The target is a tetratricopeptide repeat protein from Microcystis, possibly a single domain of it.

Target sequence: MSVWGKSSYSRYVRGKFSYNFRGEIYKRQKRYPEALQDYQKLLELDEKNLIAITNIGLIHYEQGDLNLASSQFQKSLEINPQSAENQLALAVTLYRQGNTGKAIKLAKSALKIDPEFSQVETLQKNLWGDKIIADARKLLSQL

Starting minibinder sequence: MSDEIEQRLLEVADDFFDRSEEHSDEDGGPGDTRKRFIRAIEKIIDQVEDPSQKRLLRRLLRRIFNN

Structure prediction before any mutation:
């Protein structure tokens, strides 16, 4: 930021918002290659952008790439260990991978941070996809 | 209908990105550019007839801009 000129800073701010917004729209349309491209551009501007990292993980989950999804959610937790969203997303991924004991423990930890994540409405507000919401319902019913 | 609204939103995002190099500070600083983009998106969202879809799009806008 401090080394950027006025024009470069303006382009950074516009790029950051535009890539995020367009990536979310592409994700809702299930145009995952386009969404991933925009989130990667967002990471080029801000390498620790938690929204981008989380959304890349959510996209990989919807595509069935559970190892890649897990990797992104773990990366998010390295940046912010207190993210209830990413703890629950990782828990659902572990559950889908057959690690039910670990999944339950992590889901309970997420709900201790933010109990509202026990509700499907909260997942919808965070723009989670259909597949991860369905699997989250199953995991949450076992708590 | 939701596909039509989302296409219009993508067009606004593309237009905003394409203008960034030429008109980024035409009337003011980065704050004015952000406000114009948000206002353009809000005008499209206000035209959405389905209340549940309108709410989802407003949540998307708020989440992205962290306001």
């Amino acid at each position: 930021m401090s080394v950027w000129g006025k024009s470069s800073y303006s382009r950074y701010v516009r790029g950051k918002f535009s890539y995020n917004f367009r990536g979310e729209i592409y994700k809702r349309q299930k145009r995952y290659p386009e969404a991933l491209q925009d989130y990667q551009k967002l990471l080029e501007l801000d390498e620790k952008n938690l929204i981008a990292i989380t959304n890349i993980g959510l996209i990989h989950y919807e595509q069935g790439d559970l190892n890649l999804a897990s990797s992104q959610f773990q990366k998010s937790l390295e940046i912010n260990p207190q993210s209830a969203e990413n703890q629950l997303a990782l828990a659902v991924t572990l559950y889908r991978q057959g690690n039910t004991g670990k999944a339950i423990k992590l889901a309970k930890s997420a709900l201790k941070i933010d109990p509202e994540f026990s509700q499907v409405e909260t997942l919808q507000k965070n723009l989670w996809g259909d597949k991860i919401i369905a699997d989250a319902r199953k995991l949450l019913s076992q708590l | 209908m939701s596909d039509e609204i989302e296409q219009r939103l993508l067009e606004v995002a593309d237009d905003f990105f394409d203008r960034s190099e030429e008109h980024s500070d035409e009337d003011g600083g980065p704050g004015d550019t952000r406000k114009r983009f948000i206002r353009a998106i809000e005008k499209i969202i206000d035209q959405v007839e389905d209340p549940s879809q309108k709410r989802l799009l407003r949540r998307l806008l708020r989440r992205i801009f962290n306001n």

All structures were predicted, and every outcome was computed from those models rather than measured.

The first candidate changed the starting binder from Q to R at position 7 and from I to S at position 41. Q7 only grazed target Q29, while I41, in the second helix, packed against target F21. The pair was computed to be unfavorable, and no reliable pose emerged. Serine may have left the aromatic ring poorly covered, but the two mutations were not separated.

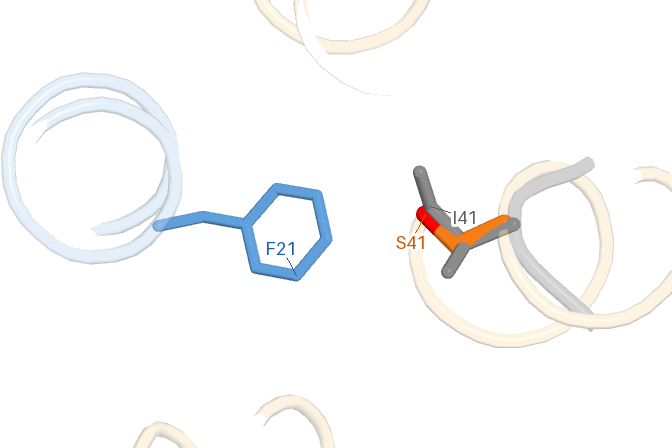
I to S at position 41 beside target F21, with the old side chain in gray, the new one in orange and target residues in blue. In every panel, a dashed line is a polar contact in that particular model; the text goes by what most predictions agree on, which may be fewer bonds.

Candidate 2 carried L to E at position 9 and D to E at position 25. L9, in the first helix, lay against target F21, and loop residue D25 brushed target S10. This too was computed to be unfavorable. The model could not place the binder with confidence, though burying a carboxylate against a phenyl ring would plausibly be costly.

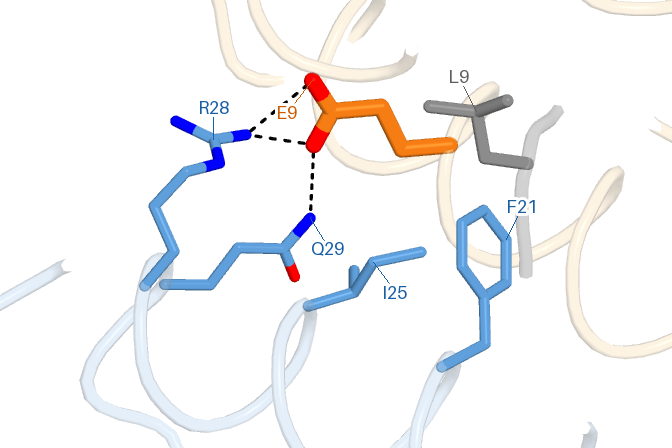
L to E at position 9, with target F21, I25, R28 and Q29.

Candidate 3 paired L to A at position 9 with S to T at position 20. Besides the leucine's contact with target F21, this involved a serine that packed on target R14 and shared a backbone hydrogen bond with it. The result was computed to be unfavorable, again with an uncertain pose. Both replacements of L9 removed a large hydrophobic side chain, a possible common cause, although neither was made alone.

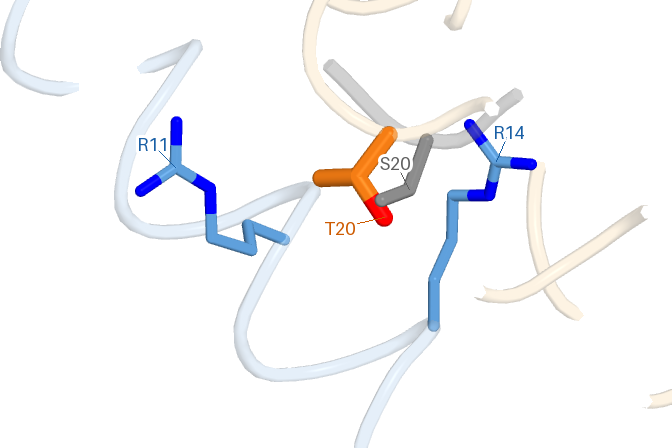
S to T at position 20, with target R11 and R14.

In candidate 4, the sole mutation was S to Y at position 24, where the loop serine hydrogen-bonded to target R14. It was computed to be about neutral. The pose was too uncertain to show what the tyrosine did, and the starting design remained the reference.

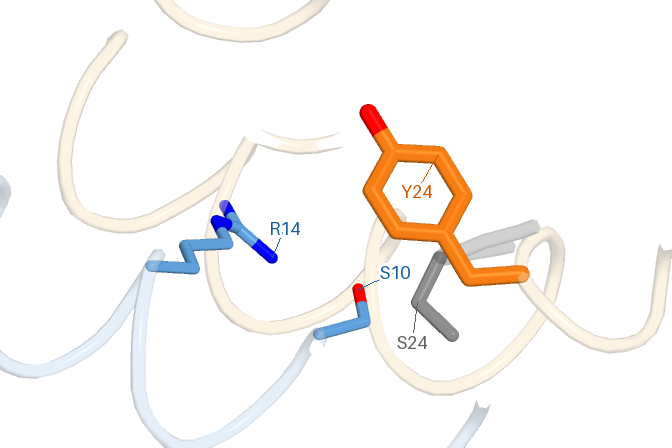
S to Y at position 24, with target S10 and R14.

Candidate 5 combined E to A at position 6 with R to L at position 34. E6 formed a salt bridge with target R28 and packed on Q29, while R34 lay against target F17. Together they were computed to be favorable, and this became the reference. A6 retained the Q29 contact without the salt bridge, and L34 stayed on F17. Binder M1, A13 and F37 gained packing on target I25, R22 and S18, respectively. Leucine probably suited the aromatic surface better than a charged arginine, but either mutation could have contributed.

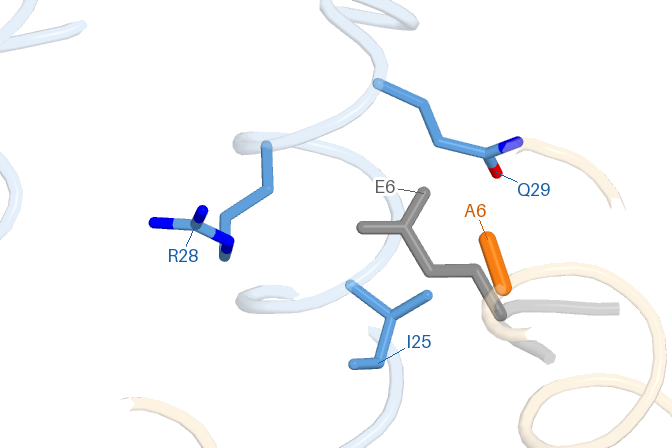
E to A at position 6, with target I25, R28 and Q29.

Candidate 6 altered the third helix with L to I at position 60 and I to V at position 64. In the reference, L60 packed on target E24, and I64 on target F17, N20 and F21. The combination was computed to be favorable and was carried forward. I60 reached target F21, I25 and L127 as well as E24, and V64 kept the same partners, although binder L61 lost touch with target F17. The reshaped pair may have seated the helix better on this hydrophobic patch.

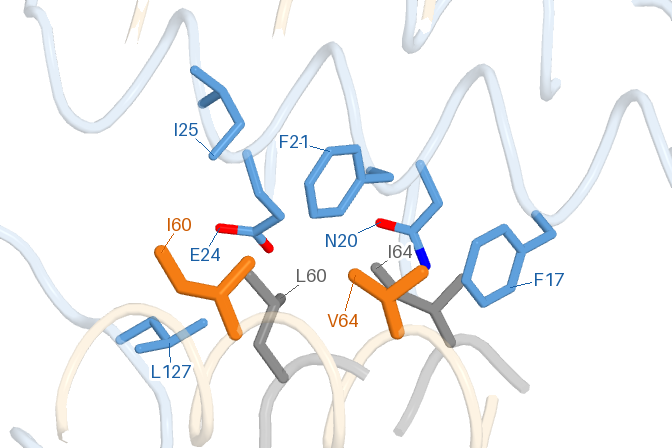
L to I at position 60 and I to V at position 64, with target F17, N20, F21, E24, I25 and L127.

Candidate 7 introduced P to V at position 30, where the proline of the second helix rested on target S10. Computed to be favorable, it became the next reference. Valine touched target V13 as well as S10, and binder F17 gained target R14 and G15. Meanwhile binder F16, T33 and F37 lost their packing on target S18, R14 and F17, respectively. The gain belonged to this one mutation and may have come from the nonpolar contact with V13 or from the wider resettling.

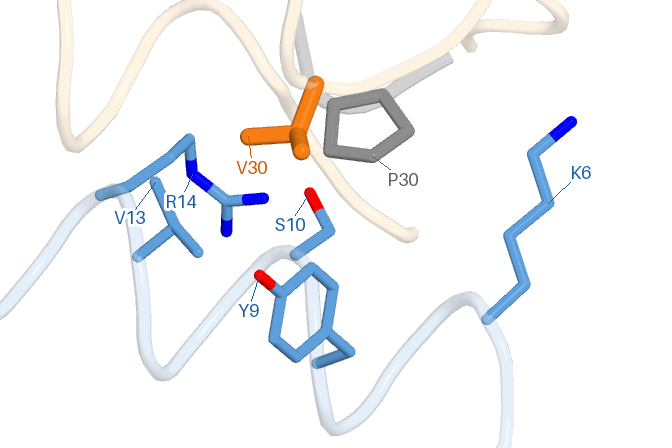
P to V at position 30, with target K6, Y9, S10, V13 and R14.

Candidate 8 brought together L to F at position 34 and I to S at position 41, whose old side chains packed on target F17 and F21, respectively. It was computed to be strongly unfavorable. F34 still met F17, but S41 hardly reached F21, and binder F17 lost target R14. Binder A13 and L61 picked up target F21, and N67 gained a backbone hydrogen bond with target K16, without making up the loss. As in candidate 1, serine at 41 probably removed useful hydrophobic packing, though the bulkier F34 could share the blame.

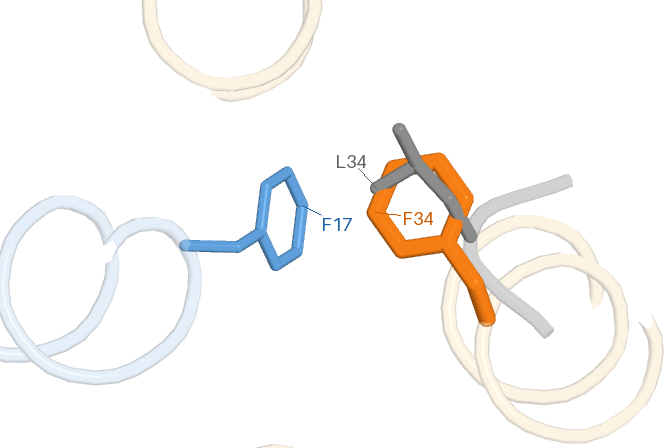
L to F at position 34, with target F17.

Candidate 9 had S to P at position 2 and D to A at position 14. S2 skimmed target Q29, and D14, in the first helix, made a salt bridge with target R22. These mutations were computed to be unfavorable. P2 had no lasting target contact, and A14 only grazed R22. Leaving the arginine without a polar partner may have mattered, but an effect of the proline could not be excluded.

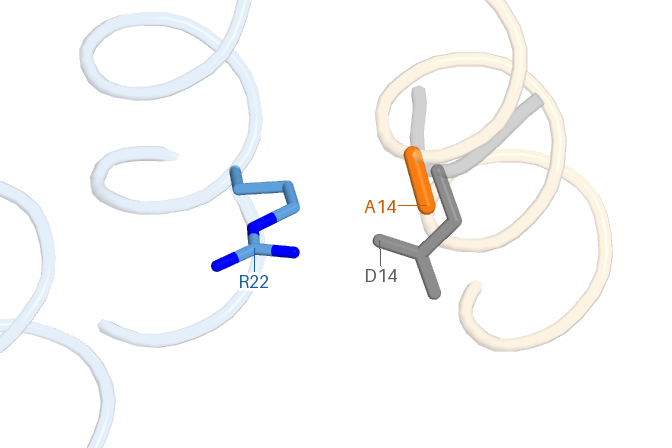
D to A at position 14, with target R22.

Candidate 10 joined M to S at position 1 with D to S at position 14. The terminal methionine packed on target I25 and R28, and the aspartate paired with target R22. The outcome was computed to be unfavorable. S1 made no stable contact, whereas S14 hydrogen-bonded to R22. Since that polar link survived, the lost methionine packing was a plausible cause.

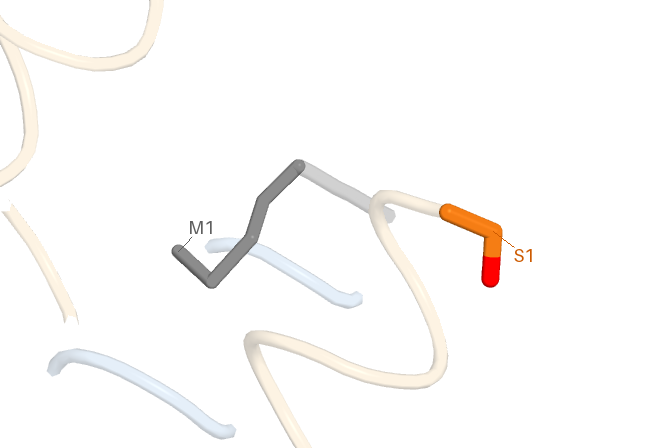
M to S at position 1, with the old binder laid onto the new pose and no target residue near enough to draw.

Candidate 11 made D to S at position 14 alone, replacing the salt-bridge partner of target R22. This was computed to be roughly neutral, so the reference kept D14. Serine again hydrogen-bonded to R22, suggesting that an uncharged polar partner was enough. The comparison also pointed to the removal of M1 as the likely problem in candidate 10.

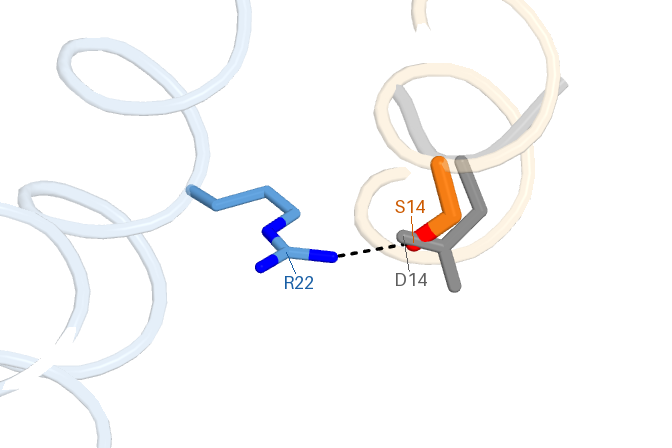
D to S at position 14, with target R22.

Candidate 12 contained S to E at position 2 and T to D at position 33. S2 had only a glancing contact with target Q29, and T33, in the second helix, no longer held any steady contact. The pair was computed to be favorable and became the reference. E2 did not engage the target, but D33 packed on target R14 and formed a salt bridge with it. Binder F16 gained a backbone hydrogen bond with that arginine, V30 packed on it, and F37 regained target F17. The new charge pair was the likelier explanation, although it was not isolated.

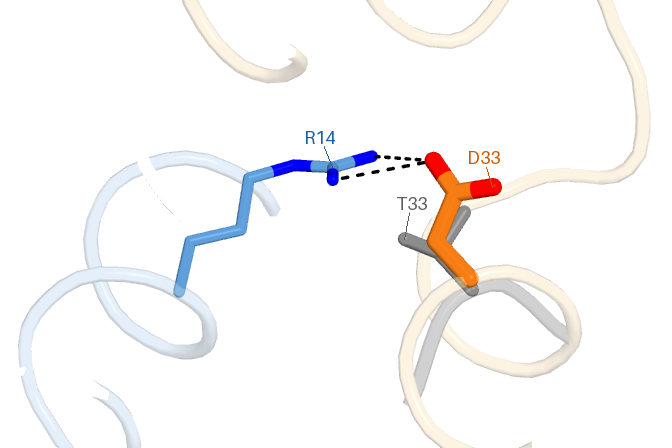
T to D at position 33, with target R14.

In candidate 13, the mutations were R to A at position 19 and N to S at position 67. R19 scarcely touched target R14, and the terminal N67 had no regular partner. Their effect was computed to be about neutral, and neither was kept. A19 remained marginal to R14, while S67 packed on target I51, a contact perhaps too peripheral to matter.

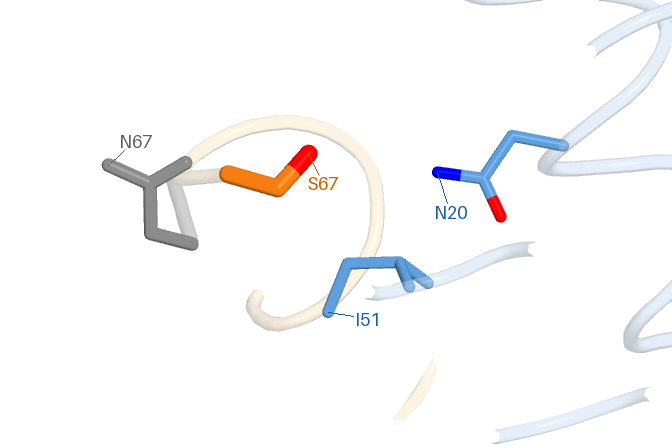
N to S at position 67, with target N20 and I51.

Candidate 14 made D to S at position 25, a loop site with no persistent target contact in the reference. It was computed to make little difference. The serine also stayed clear of the target, which probably explained the tolerance.

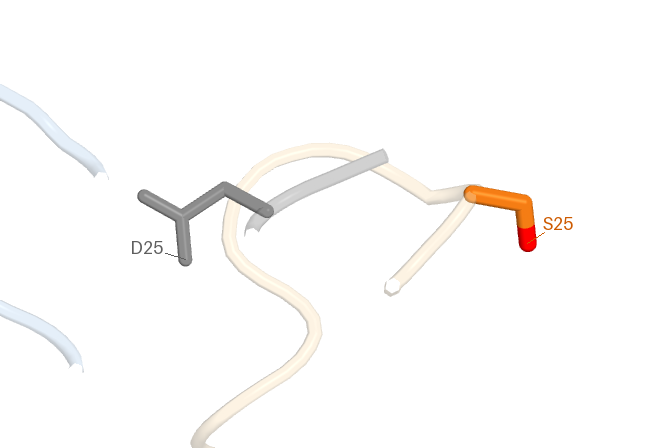
D to S at position 25, with the old binder laid onto the new pose and no target residue within drawing range.

Candidate 15 coupled L to I at position 10 with F to W at position 37. L10 packed on target R22, I25 and Y26, and F37 on target F17 and F21. This candidate was computed to be unfavorable. Both new residues kept those partners, W37 added target S18, and binder R59 reached target L127. The contacts did not explain the decline, though altered branching or a larger ring may have fitted less well.

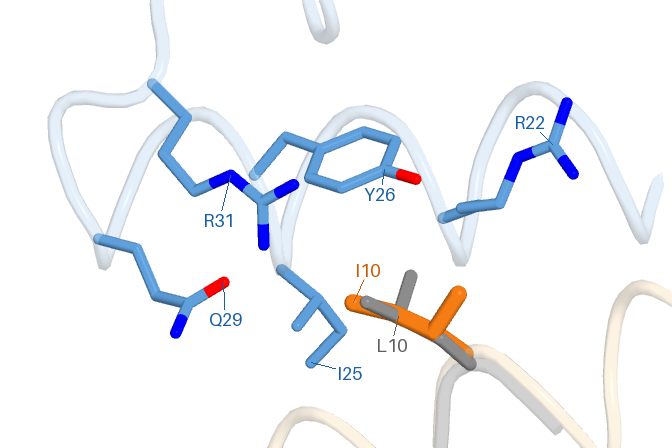
L to I at position 10, with target R22, I25, Y26, Q29 and R31.

Candidate 16 carried only N to S at position 67, where asparagine had no steady hold on the target. The mutation was computed to be essentially neutral. Serine again met target I51, and as in candidate 13 this contact appeared to add little.

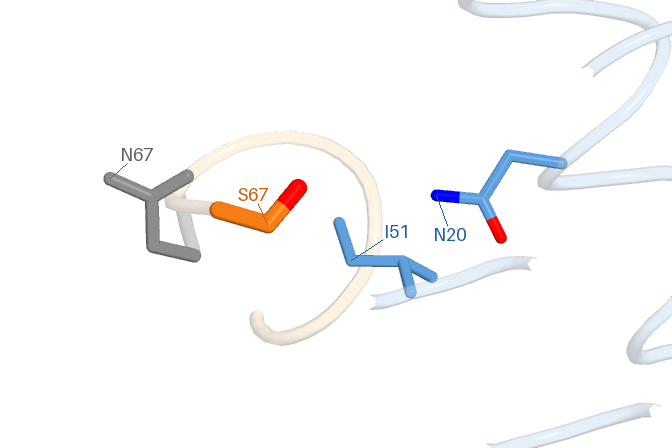
N to S at position 67, with target N20 and I51.

Candidate 17 placed S to V at position 24, where the serine's original hydrogen bond to target R14 no longer held in the reference. It was computed to be about neutral and was not retained. Valine found no consistent partner either, suggesting that this loop site contributed little.

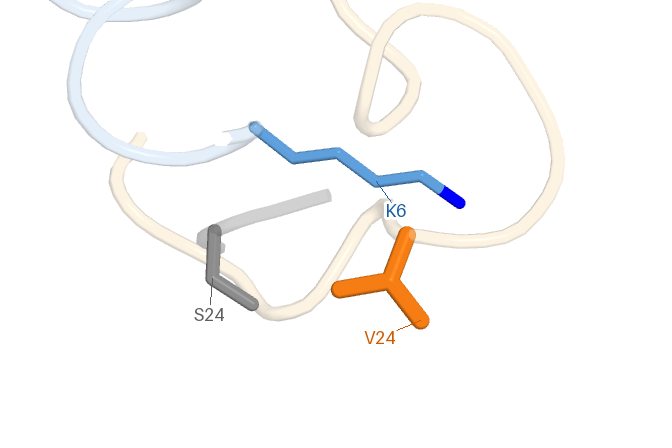
S to V at position 24, with target K6 and the old binder laid onto the new pose.

The best design overall was candidate 12, which was computed to be far more favorable than the start and had a confidently predicted interface. It differed from the start by E2, A6, V30, D33, L34, I60 and V64.

Final sequence: MEDEIAQRLLEVADDFFDRSEEHSDEDGGVGDDLKRFIRAIEKIIDQVEDPSQKRLLRRILRRVFNN

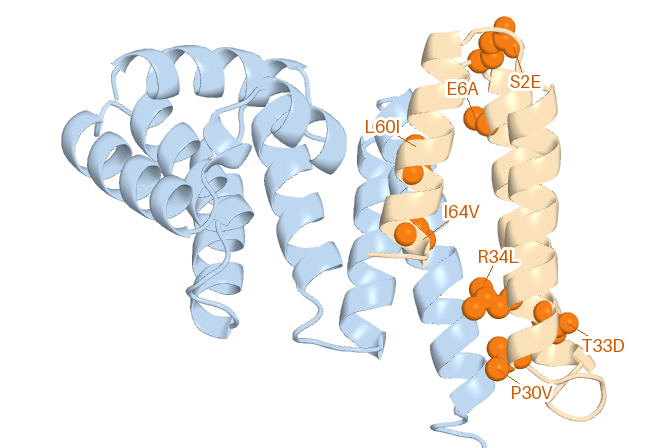
The whole final complex, with the target in pale blue, the binder in pale orange and side chains that differ from the start as orange spheres.

The predictions favored hydrophobic coverage of target F17, F21 and I25, supplied by binder L9, L10, L34, F37, I41, I60, V64 and F65. They also favored valine at binder position 30, against target Y9, S10, V13 and R14, and a methionine at position 1, against target I25 and R28. Around this core, target arginines took polar partners: aspartate at 33 for R14, and aspartate or serine at 14 for R22. Binder F16 and F17 also packed on target R14, and binder R63 paired with target E85 and N126, though these positions were never varied.

The predictions argued against small or charged replacements for L9, serine at 1 or 41, and alanine at 14, and gave no support to larger rings at 34 or 37 or isoleucine at 10, with the caveat that each came alongside another mutation. The salt bridge to target R28 appeared dispensable, and the single mutations at binder loop positions 24, 25 and 67 brought no clear change in predicted binding.